Target: ketosteroid isomerase from Cellvibrionales (the sequence may be one domain of it).

Target sequence: MSISVLENAKPHPARTASMKSIQAVESKDRESWLSMWHPDGIIEDPVGVSPLNPEGDGHQGIEKITAFYDNVIANSNTHFHIRESFACGNECANVGTITGKTEDGSVTRCELVMVYKVDDDGKVLSLRAFWEFDELINDIF

Starting binder, a two-helix minibinder: SEEIKELKKEARIVKAIINILLRILYKMKGGDSEIKEAIADLILAYHRYLMKLKRKVDELEEEEAQ

Modelled complex:
Amino acid sequence: MSISVLENAKPHPARTASMKSIQAVESKDRESWLSMWHPDGIIEDPVGVSPLNPEGDGHQGIEKITAFYDNVIANSNTHFHIRESFACGNECANVGTITGKTEDGSVTRCELVMVYKVDDDGKVLSLRAFWEFDELINDIF
Amino acid sequence: SEEIKELKKEARIVKAIINILLRILYKMKGGDSEIKEAIADLILAYHRYLMKLKRKVDELEEEEAQ
């Protein structure tokens, strides 16, 4: 399993949330994935200005988080390989690779760092994904 | 094959276009939202085109390997 690093690591609320998120994404379990989120949560994927978020202000709140699932996650065949995981405070940084296959049969590969932040109940307050759009484009061919 | 070479040449041009548009988008911190969205949409359209080129090359290379 490509997330064995997470499964074998010391338990931590943010690491656990990241594991559940990955599992829900890979299994396309929409309701499980959406239920993880604090209603005031934010997704930044990638962090900052990009073609996926031209204003660079992220996807704030459950309505925009739901749209992110339906527009991005649901339309991809996404798989995670996590190589390193570091938990501090109420956050966990995971280093790894996401691979995906779009509906037109294209295969993508993305090297990134993902940081999950949780509240005291384990609900996700934020996901910040660090990856570079131009490097993803340059790796095609 | 000549077809594969031409498709790869076109892909390099498309990559160059995307990278230029990305640099423009990054420089527009505080710029007009409608223009930013148009540039982002164009980048995403070129990305879809690049993926079509990739798929066609992969299909042709697979055929030539058989």
């Amino acid at each position: 399993m490509s997330i064995s690093v997470l499964e074998n690591a010391k338990p931590h609320p943010a690491r656990t949330a990241s594991m559940k998120s990955i599992q829900a994404v890979e299994s396309k379990d929409r309701e499980s994935w959406l239920s993880m989120w604090h209603p005031d949560g934010i997704i930044e994927d990638p962090v900052g200005v990009s073609p996926l978020n031209p204003e660079g202000d992220g996807h704030q709140g459950i309505e925009k988080i739901t749209a992110f699932y339906d527009n991005v996650i649901a339309n991809s065949n996404t798989h995670f390989h996590i190589r390193e995981s570091f938990a501090c405070g109420n956050e966990c940084a995971n280093v790894g690779t996401i691979t995906g296959k779009t509906e037109d049969g294209s295969v993508t590969r993305c090297e990134l760092v993902m940081v999950y932040k949780v509240d005291d109940d384990g609900k996700v307050l934020s996901l910040r994904a660090f990856w570079e759009f131009d490097e993803l484009i340059n790796d095609i061919f | 094959s000549e077809e594969i070479k031409e498709l790869k040449k076109e892909a390099r041009i498309v990559k160059a276009i995307i990278n230029i548009l990305l640099r423009i988008l990054y420089k527009m911190k505080g710029g007009d939202s409608e223009i930013k969205e148009a540039i982002a949409d164009l980048i995403l359209a070129y990305h879809r085109y690049l993926m079509k080129l990739k798929r066609k090359v992969d299909e042709l290379e697979e055929e030539e390997a058989q």

Everything said below about structure and effect was computed from predicted models of the interface; none of it was measured.

## Variant 1: L22G/L44M

Both mutations sat among the binder's nonpolar contacts. L22, on helix 1, packed against the target's P51, F133 and D134. L44, on helix 2, lay against the target's P51, L52 and F133. One mutation removed a side chain altogether, while the other swapped one nonpolar side chain for another.

Predicted affinity was far lower, so the starting design remained the running best. M44 kept all three of L44's contacts, but G22 had no steady contact with the target. Nearby, the binder's L25 lost S50 and P51, and Y26 lost V49. The likelier culprit is L22G, since glycine has no side chain to fill the space, though the pair was never separated.

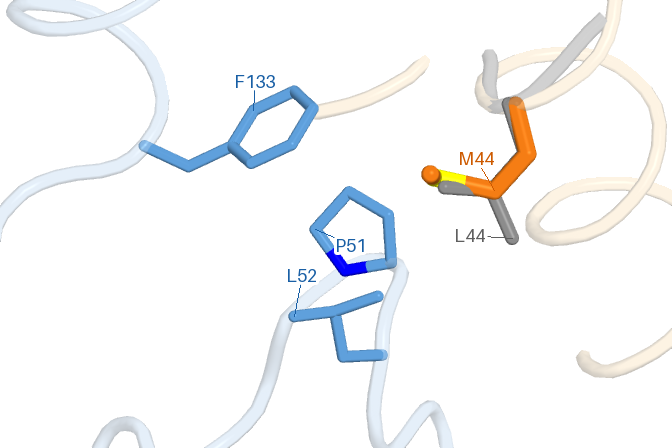
Close-up of L44M, with the old side chain in gray, the new one in orange and the target's P51, L52 and F133 in blue. The close-ups each come from a single predicted structure, whose polar contacts are dashed; the description keeps to bonds found in a majority of the models.

## Variant 2: K54R

K54, on helix 2, packed against the target's I140 and F141, at the very end of the target chain. The mutation kept the positive charge but changed the group that carries it.

The modelled interface improved, and K54R was carried forward as the new running best. R54 still packed against I140 and F141, and it added a hydrogen bond to the backbone of I140. The binder's K15 shifted its own bonding, giving up the I140 backbone for that of F141 and gaining a bond to the side of N138. Arginine can offer more hydrogen bonds than lysine, which probably helps beside exposed backbone.

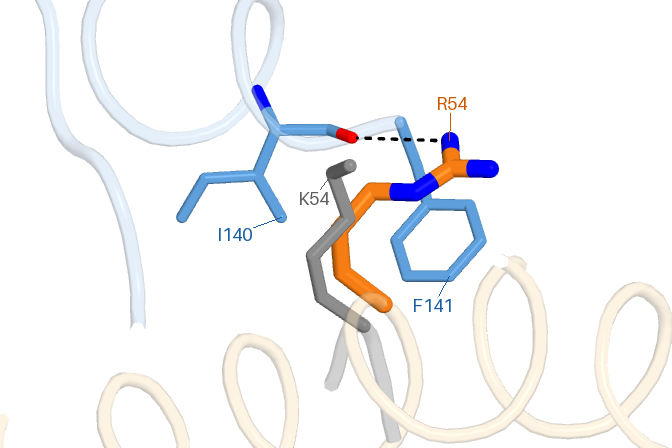
Close-up of K54R, with the target's I140 and F141.

## Variant 3: M51Q

M51, on helix 2, packed against two different target residues: S106, which is polar, and I140, which is not. Glutamine is similar in length to methionine but polar.

Predicted affinity was about unchanged, and the running best stayed as it was. Q51 kept its contact with S106 and lost the one with I140. A plausible reading is that a polar side chain suits S106 well enough to make up for the lost nonpolar contact.

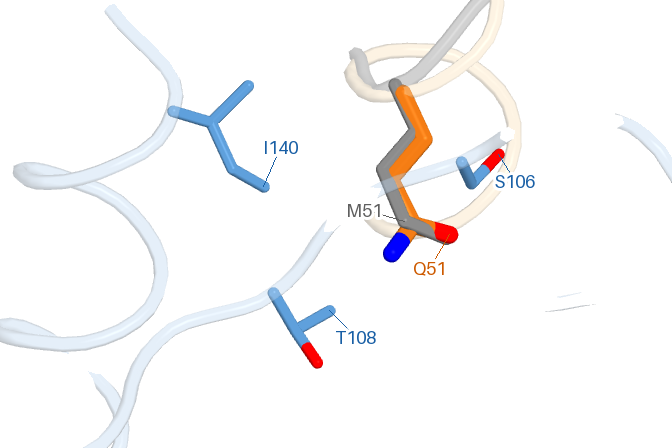
Close-up of M51Q, with the target's S106, T108 and I140.

## Variant 4: L22A/L53Q

L22 came up again, this time shortened to alanine, which keeps a small nonpolar stub. It had been packing against the target's P51, F133 and D134. The second mutation was on helix 2, where L53 rested on the target's F141 and became polar.

This pair was computed to be strongly unfavorable, and it was not kept. A22 had no steady contact with the target, whereas Q53 still touched F141. K15 also lost its contacts with N138, including the hydrogen bond. As with L22G, the likely problem is a side chain too small to reach the target, but L53Q may have contributed.

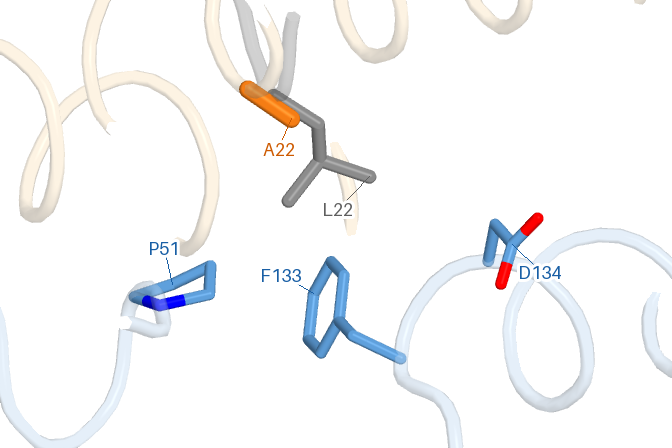
Close-up of L22A, with the target's P51, F133 and D134.

## Variant 5: K15E

K15, on helix 1, had several roles in the running best. It packed against the target's I137 and N138, and it hydrogen-bonded to N138 and to the backbone of F141. Glutamate reverses its charge.

Predicted affinity fell a long way, and the running best held. E15 made only slight contact with I137 and D139, and both hydrogen bonds were gone. The binder's A11 lost F141, and L50 lost both I140 and F141. R54 gained a bond to the backbone of I137, which did not make up for this. A negative charge near the target's acidic D139 is probably unwelcome.

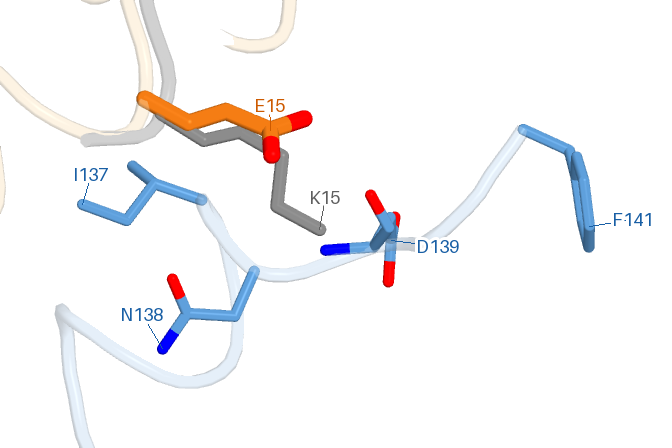
Close-up of K15E, with the target's I137, N138, D139 and F141.

## Variant 6: L50I

L50, on helix 2, packed against the target's I137, I140 and F141, a wholly nonpolar group. Isoleucine has the same atoms as leucine in a different branching pattern, so this mutation tested shape and left polarity alone.

The modelled interface deteriorated, and L50 was retained. I50 held on to I137 and F141 but lost I140. Elsewhere, K15 lost its hydrogen bond to N138, and M51 lost S106. Since size and polarity barely changed, the shape of the side chain is the likely cause.

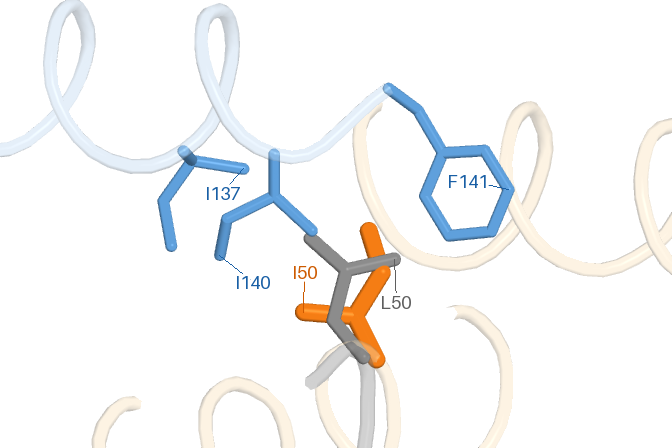
Close-up of L50I, with the target's I137, I140 and F141.

## Variant 7: L50V

The same leucine was next replaced by valine, which is also nonpolar but smaller. The contacts at stake were again the target's I137, I140 and F141.

Valine was computed to be unfavorable too, and the running best did not change. V50 kept I140 and F141 but lost I137. H47 picked up I140, while K15 lost its contacts with N138 and R54 lost its bond to the I140 backbone. Both replacements were nonpolar and both fell short, so being greasy appears not to be enough here: leucine's particular fit seems to count.

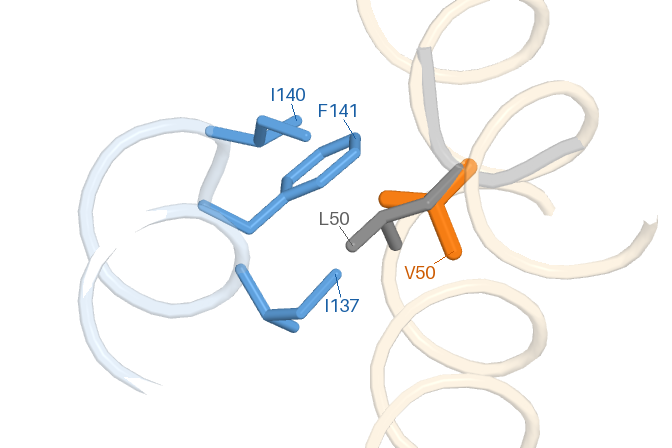
Close-up of L50V, with the target's I137, I140 and F141.

## Variant 8: A11S

A11, on helix 1, is a small residue resting on the target's F141. Serine is nearly as small but carries a hydroxyl group.

Predicted affinity was lower, and A11 stayed. S11 still touched F141, so the direct contact does not explain the result. The visible losses were at a distance: K15 gave up its contacts with N138, and R54 its bond to the I140 backbone. Placing a polar group against an aromatic ring may be part of the cost.

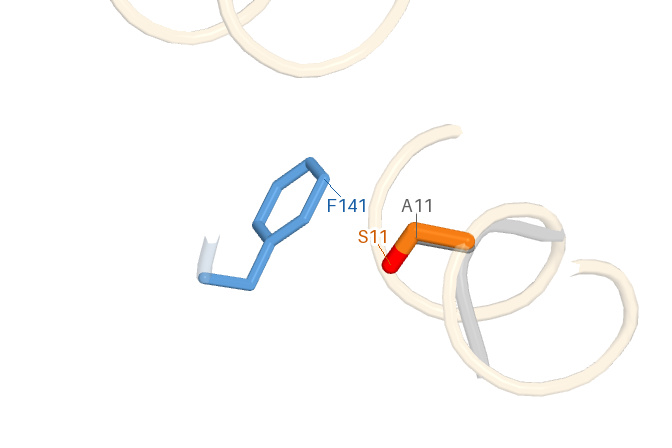
Close-up of A11S, with the target's F141.

## Variant 9: A11D/L53W

Both residues changed here, A11 on helix 1 and L53 on helix 2, had been packing against the target's F141. One became acidic, and the other became a large aromatic.

The combination was computed to be far worse, and neither mutation was carried forward. D11 stayed in touch with F141, but W53 had no steady contact with the target. L50 lost I140 and F141, and K15 lost its bond to the F141 backbone. A charge beside a nonpolar ring is a reasonable suspect, as is the bulk of tryptophan, and the pair cannot tell them apart.

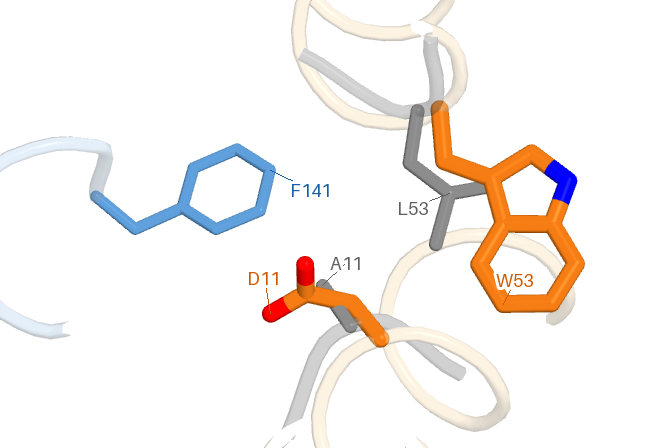
Close-up of A11D and L53W, with the target's F141.

## Variant 10: K15Q/I43M

K15 had been packing against the target's I137 and N138, with hydrogen bonds to N138 and the F141 backbone. Glutamine keeps the ability to hydrogen-bond but drops the charge. I43, on helix 2, packed against the target's P51 and F133, and methionine is a nonpolar substitute for it.

Predicted affinity fell, and the running best stood. Q15 turned to a different partner, the backbone of D134, and lost its earlier contacts. M43 kept both of its own. L22 no longer touched P51 or F133, and I18 exchanged I137 for F133. Glutamine is shorter than lysine and uncharged, which may be why it did not replace it, though I43M could share the blame.

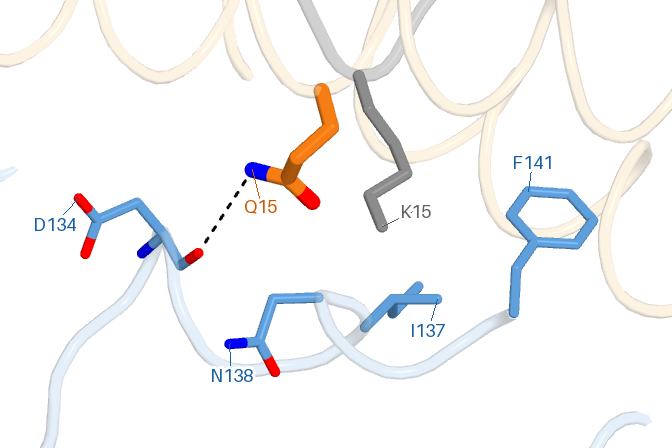
Close-up of K15Q, with the target's D134, I137, N138 and F141.

## Variant 11: S33P

S33, at the start of helix 2, made a hydrogen bond to the target's E55. Proline's side chain cannot make one.

The outcome was about level with the running best, so S33 was kept. P33 only grazed E55, and the hydrogen bond was lost. That bond, at the rim of the contact area, probably contributes little to the prediction.

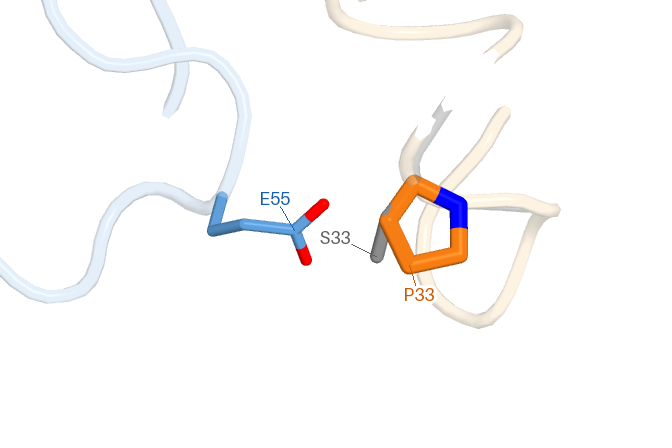
Close-up of S33P, with the target's E55.

## Variant 12: Y26F

Y26, near the end of helix 1, packed against the target's V49. Phenylalanine is the same ring without the hydroxyl.

There was no real change in predicted affinity, and Y26 remained. F26 made the same contact with V49. The ring seems to do the work here, and the hydroxyl appears dispensable.

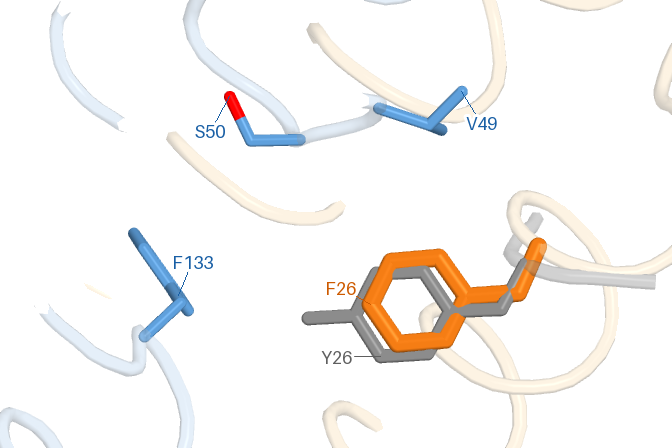
Close-up of Y26F, with the target's V49, S50 and F133.

## Variant 13: H47I

H47, on helix 2, packed against the target's F133 and I137. It is a polar residue with two nonpolar neighbors, and isoleucine is nonpolar.

Predicted affinity rose, and H47I joined K54R in the new running best. I47 touched the same two residues as before. Around it, K8 and K15 gained contact with F141, while K15 stopped packing on N138, L22 lost D134 and I43 lost F133. With the direct contacts unchanged in number and partner, the gain probably reflects a better match of polarity.

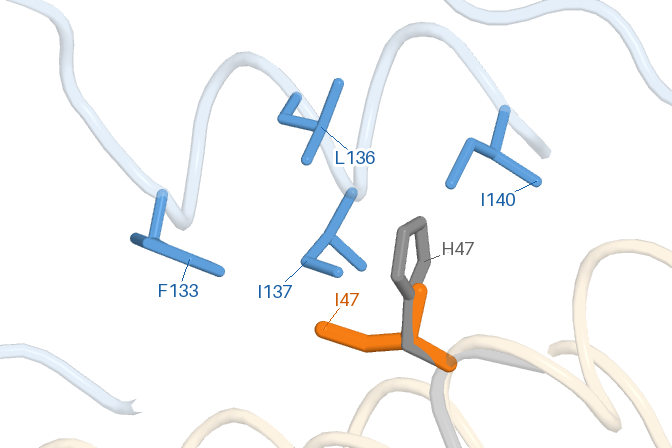
Close-up of H47I, with the target's F133, L136, I137 and I140.

## Variant 14: L53Y

L53 packed against the target's F141. It had been changed before only alongside other mutations; here it became tyrosine on its own.

Predicted affinity was about the same, and L53 was kept. Y53 still packed against F141, and K15 regained its packing on N138. An aromatic ring can evidently be modelled against F141 about as well as leucine.

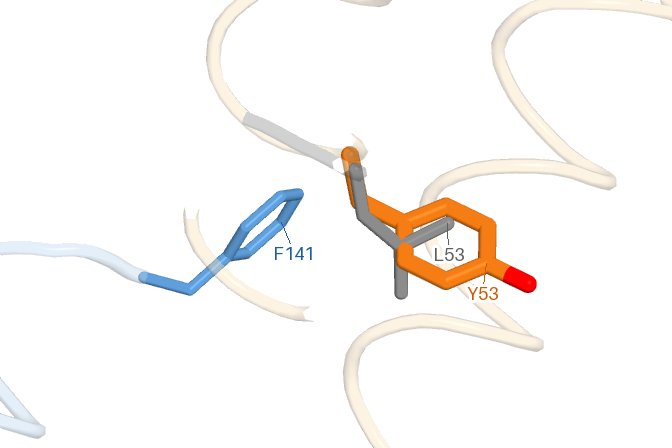
Close-up of L53Y, with the target's F141.

## Variant 15: A11M

A11, still resting on the target's F141, was changed to methionine. This side chain is nonpolar like alanine but much longer.

The modelled interface deteriorated badly, and alanine stayed. M11 did touch F141, and so did R12. In exchange, K8 and L50 lost F141, and K15 lost its bond to that residue's backbone. Polarity cannot be the objection to methionine, so size is the likelier one: the longer side chain may crowd out its neighbors.

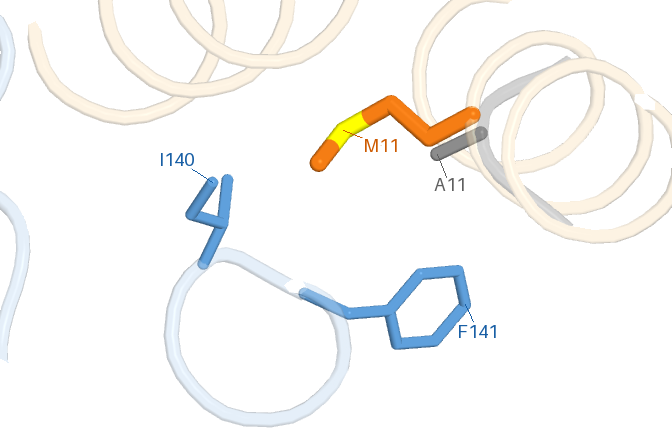
Close-up of A11M, with the target's I140 and F141.

## Variant 16: K36M

K36, on helix 2, packed against the target's P54 and formed a salt bridge with E55. Methionine is of similar length but has no charge.

Predicted affinity barely moved, and K36 stayed in the running best. M36 kept P54 and lost the salt bridge. S33 also lost its hydrogen bond to E55, the binder's E37 came near that same acidic residue, and K29 gained V49. A salt bridge at an exposed edge often adds little, which may be the case here.

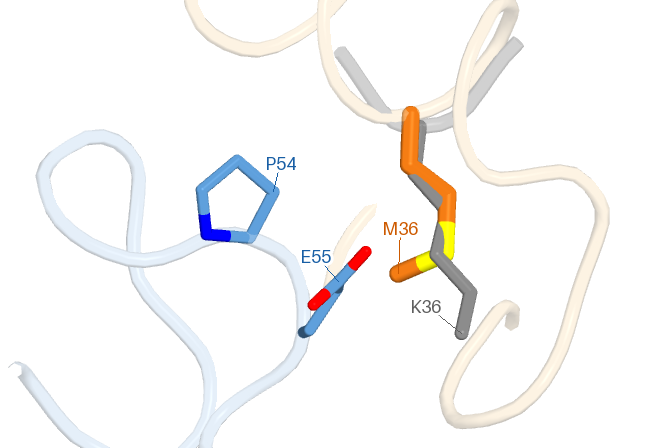
Close-up of K36M, with the target's P54 and E55.

## Variant 17: A11R/L53F

Once more the two residues packing against the target's F141 changed together. A11 became a long, charged arginine, and L53 became phenylalanine.

This was computed to be highly unfavorable, and the running best was untouched. Neither R11 nor F53 kept a steady contact with F141. K8 lost F141 as well, and K15 lost its hydrogen bond to N138, although I47 gained F141. Arginine's size and charge are both likely to be out of place at position 11, but the share owed to L53F is unknown.

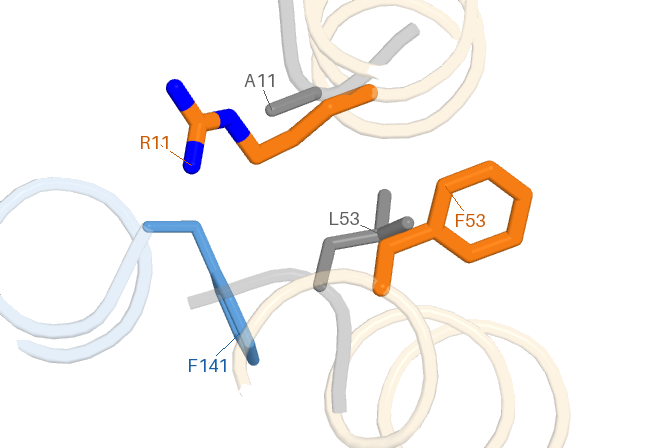
Close-up of A11R and L53F, with the target's F141.

## Variant 18: N19F/M51Q

N19, on helix 1, hydrogen-bonded to the target's N138 in the starting design, but in the running best it only brushed D134. M51 packed against the target's S106 and I140. Phenylalanine brought a large aromatic ring to position 19, and glutamine returned at position 51.

The pair was computed to be favorable, and both mutations were carried forward. F19 packed against D134 and I137, and Q51 kept both S106 and I140. Because M51Q alone had made little difference in an earlier background, N19F is the likelier source of the gain, probably through added nonpolar contact with I137. It was not tested alone.

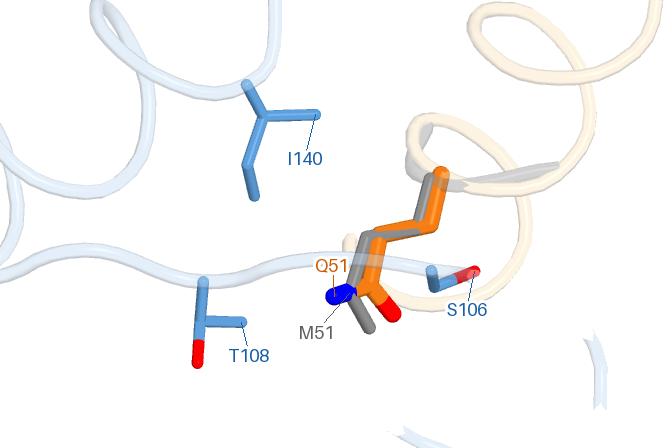
Close-up of M51Q, with the target's S106, T108 and I140.

## The final design

The overall best design was this last one, carrying N19F, H47I, M51Q and K54R. Its predicted affinity was far higher than that of the starting design.

Final binder: SEEIKELKKEARIVKAIIFILLRILYKMKGGDSEIKEAIADLILAYIRYLQKLRRKVDELEEEEAQ

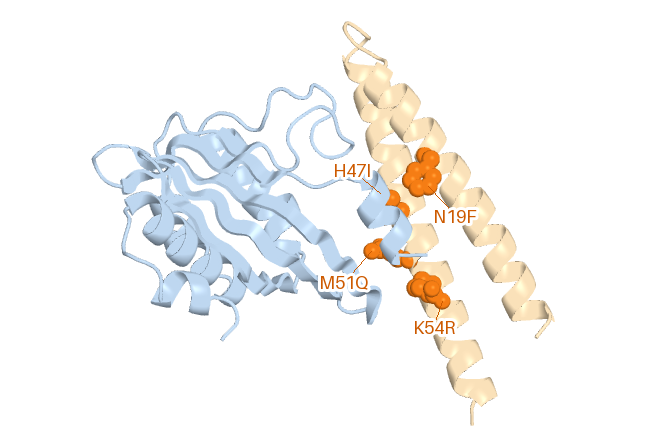
The whole final complex, with the target in pale blue, the binder in pale orange and the side chains that differ from the start shown as orange spheres.

## What this target wants from a binder

The predictions favor a nonpolar core with polar anchors around it. On the binder, L22, L25, I43 and L44 meet the target's loop around P51, with L22 also reaching F133. Position 22 appears to need a side chain of real size, since both variants that cut it down did far worse, though each carried a second mutation.

Along the target's final helix, positions 19 and 47 favor nonpolar side chains near I137. The case for isoleucine at 47 is direct; the case for phenylalanine at 19 is an inference from a pair. Position 50 favors leucine over both isoleucine and valine.

At the chain end, F141 wants a small, nonpolar neighbor at position 11. Serine was worse there and methionine far worse, and the pairs with aspartate or arginine also did far worse. Position 53 is more forgiving: tyrosine matched leucine, while glutamine, tryptophan and phenylalanine were seen only in pairs.

Polar side chains seem to earn their place where they reach the end of the target chain. Lysine is favored at 15, where glutamate was far worse and glutamine, in a pair, was worse. Arginine is favored over lysine at 54. R55, with its salt bridge to D104, and R23, with one to D134, look useful but were never varied.

Some positions leave room for choice. Position 51 accepts methionine or glutamine, position 26 tyrosine or phenylalanine, and the contacts of S33 and K36 with E55 could each be lost at little predicted cost. The changes to avoid are shrinking L22, enlarging or charging A11, reversing the charge of K15 and reshaping L50.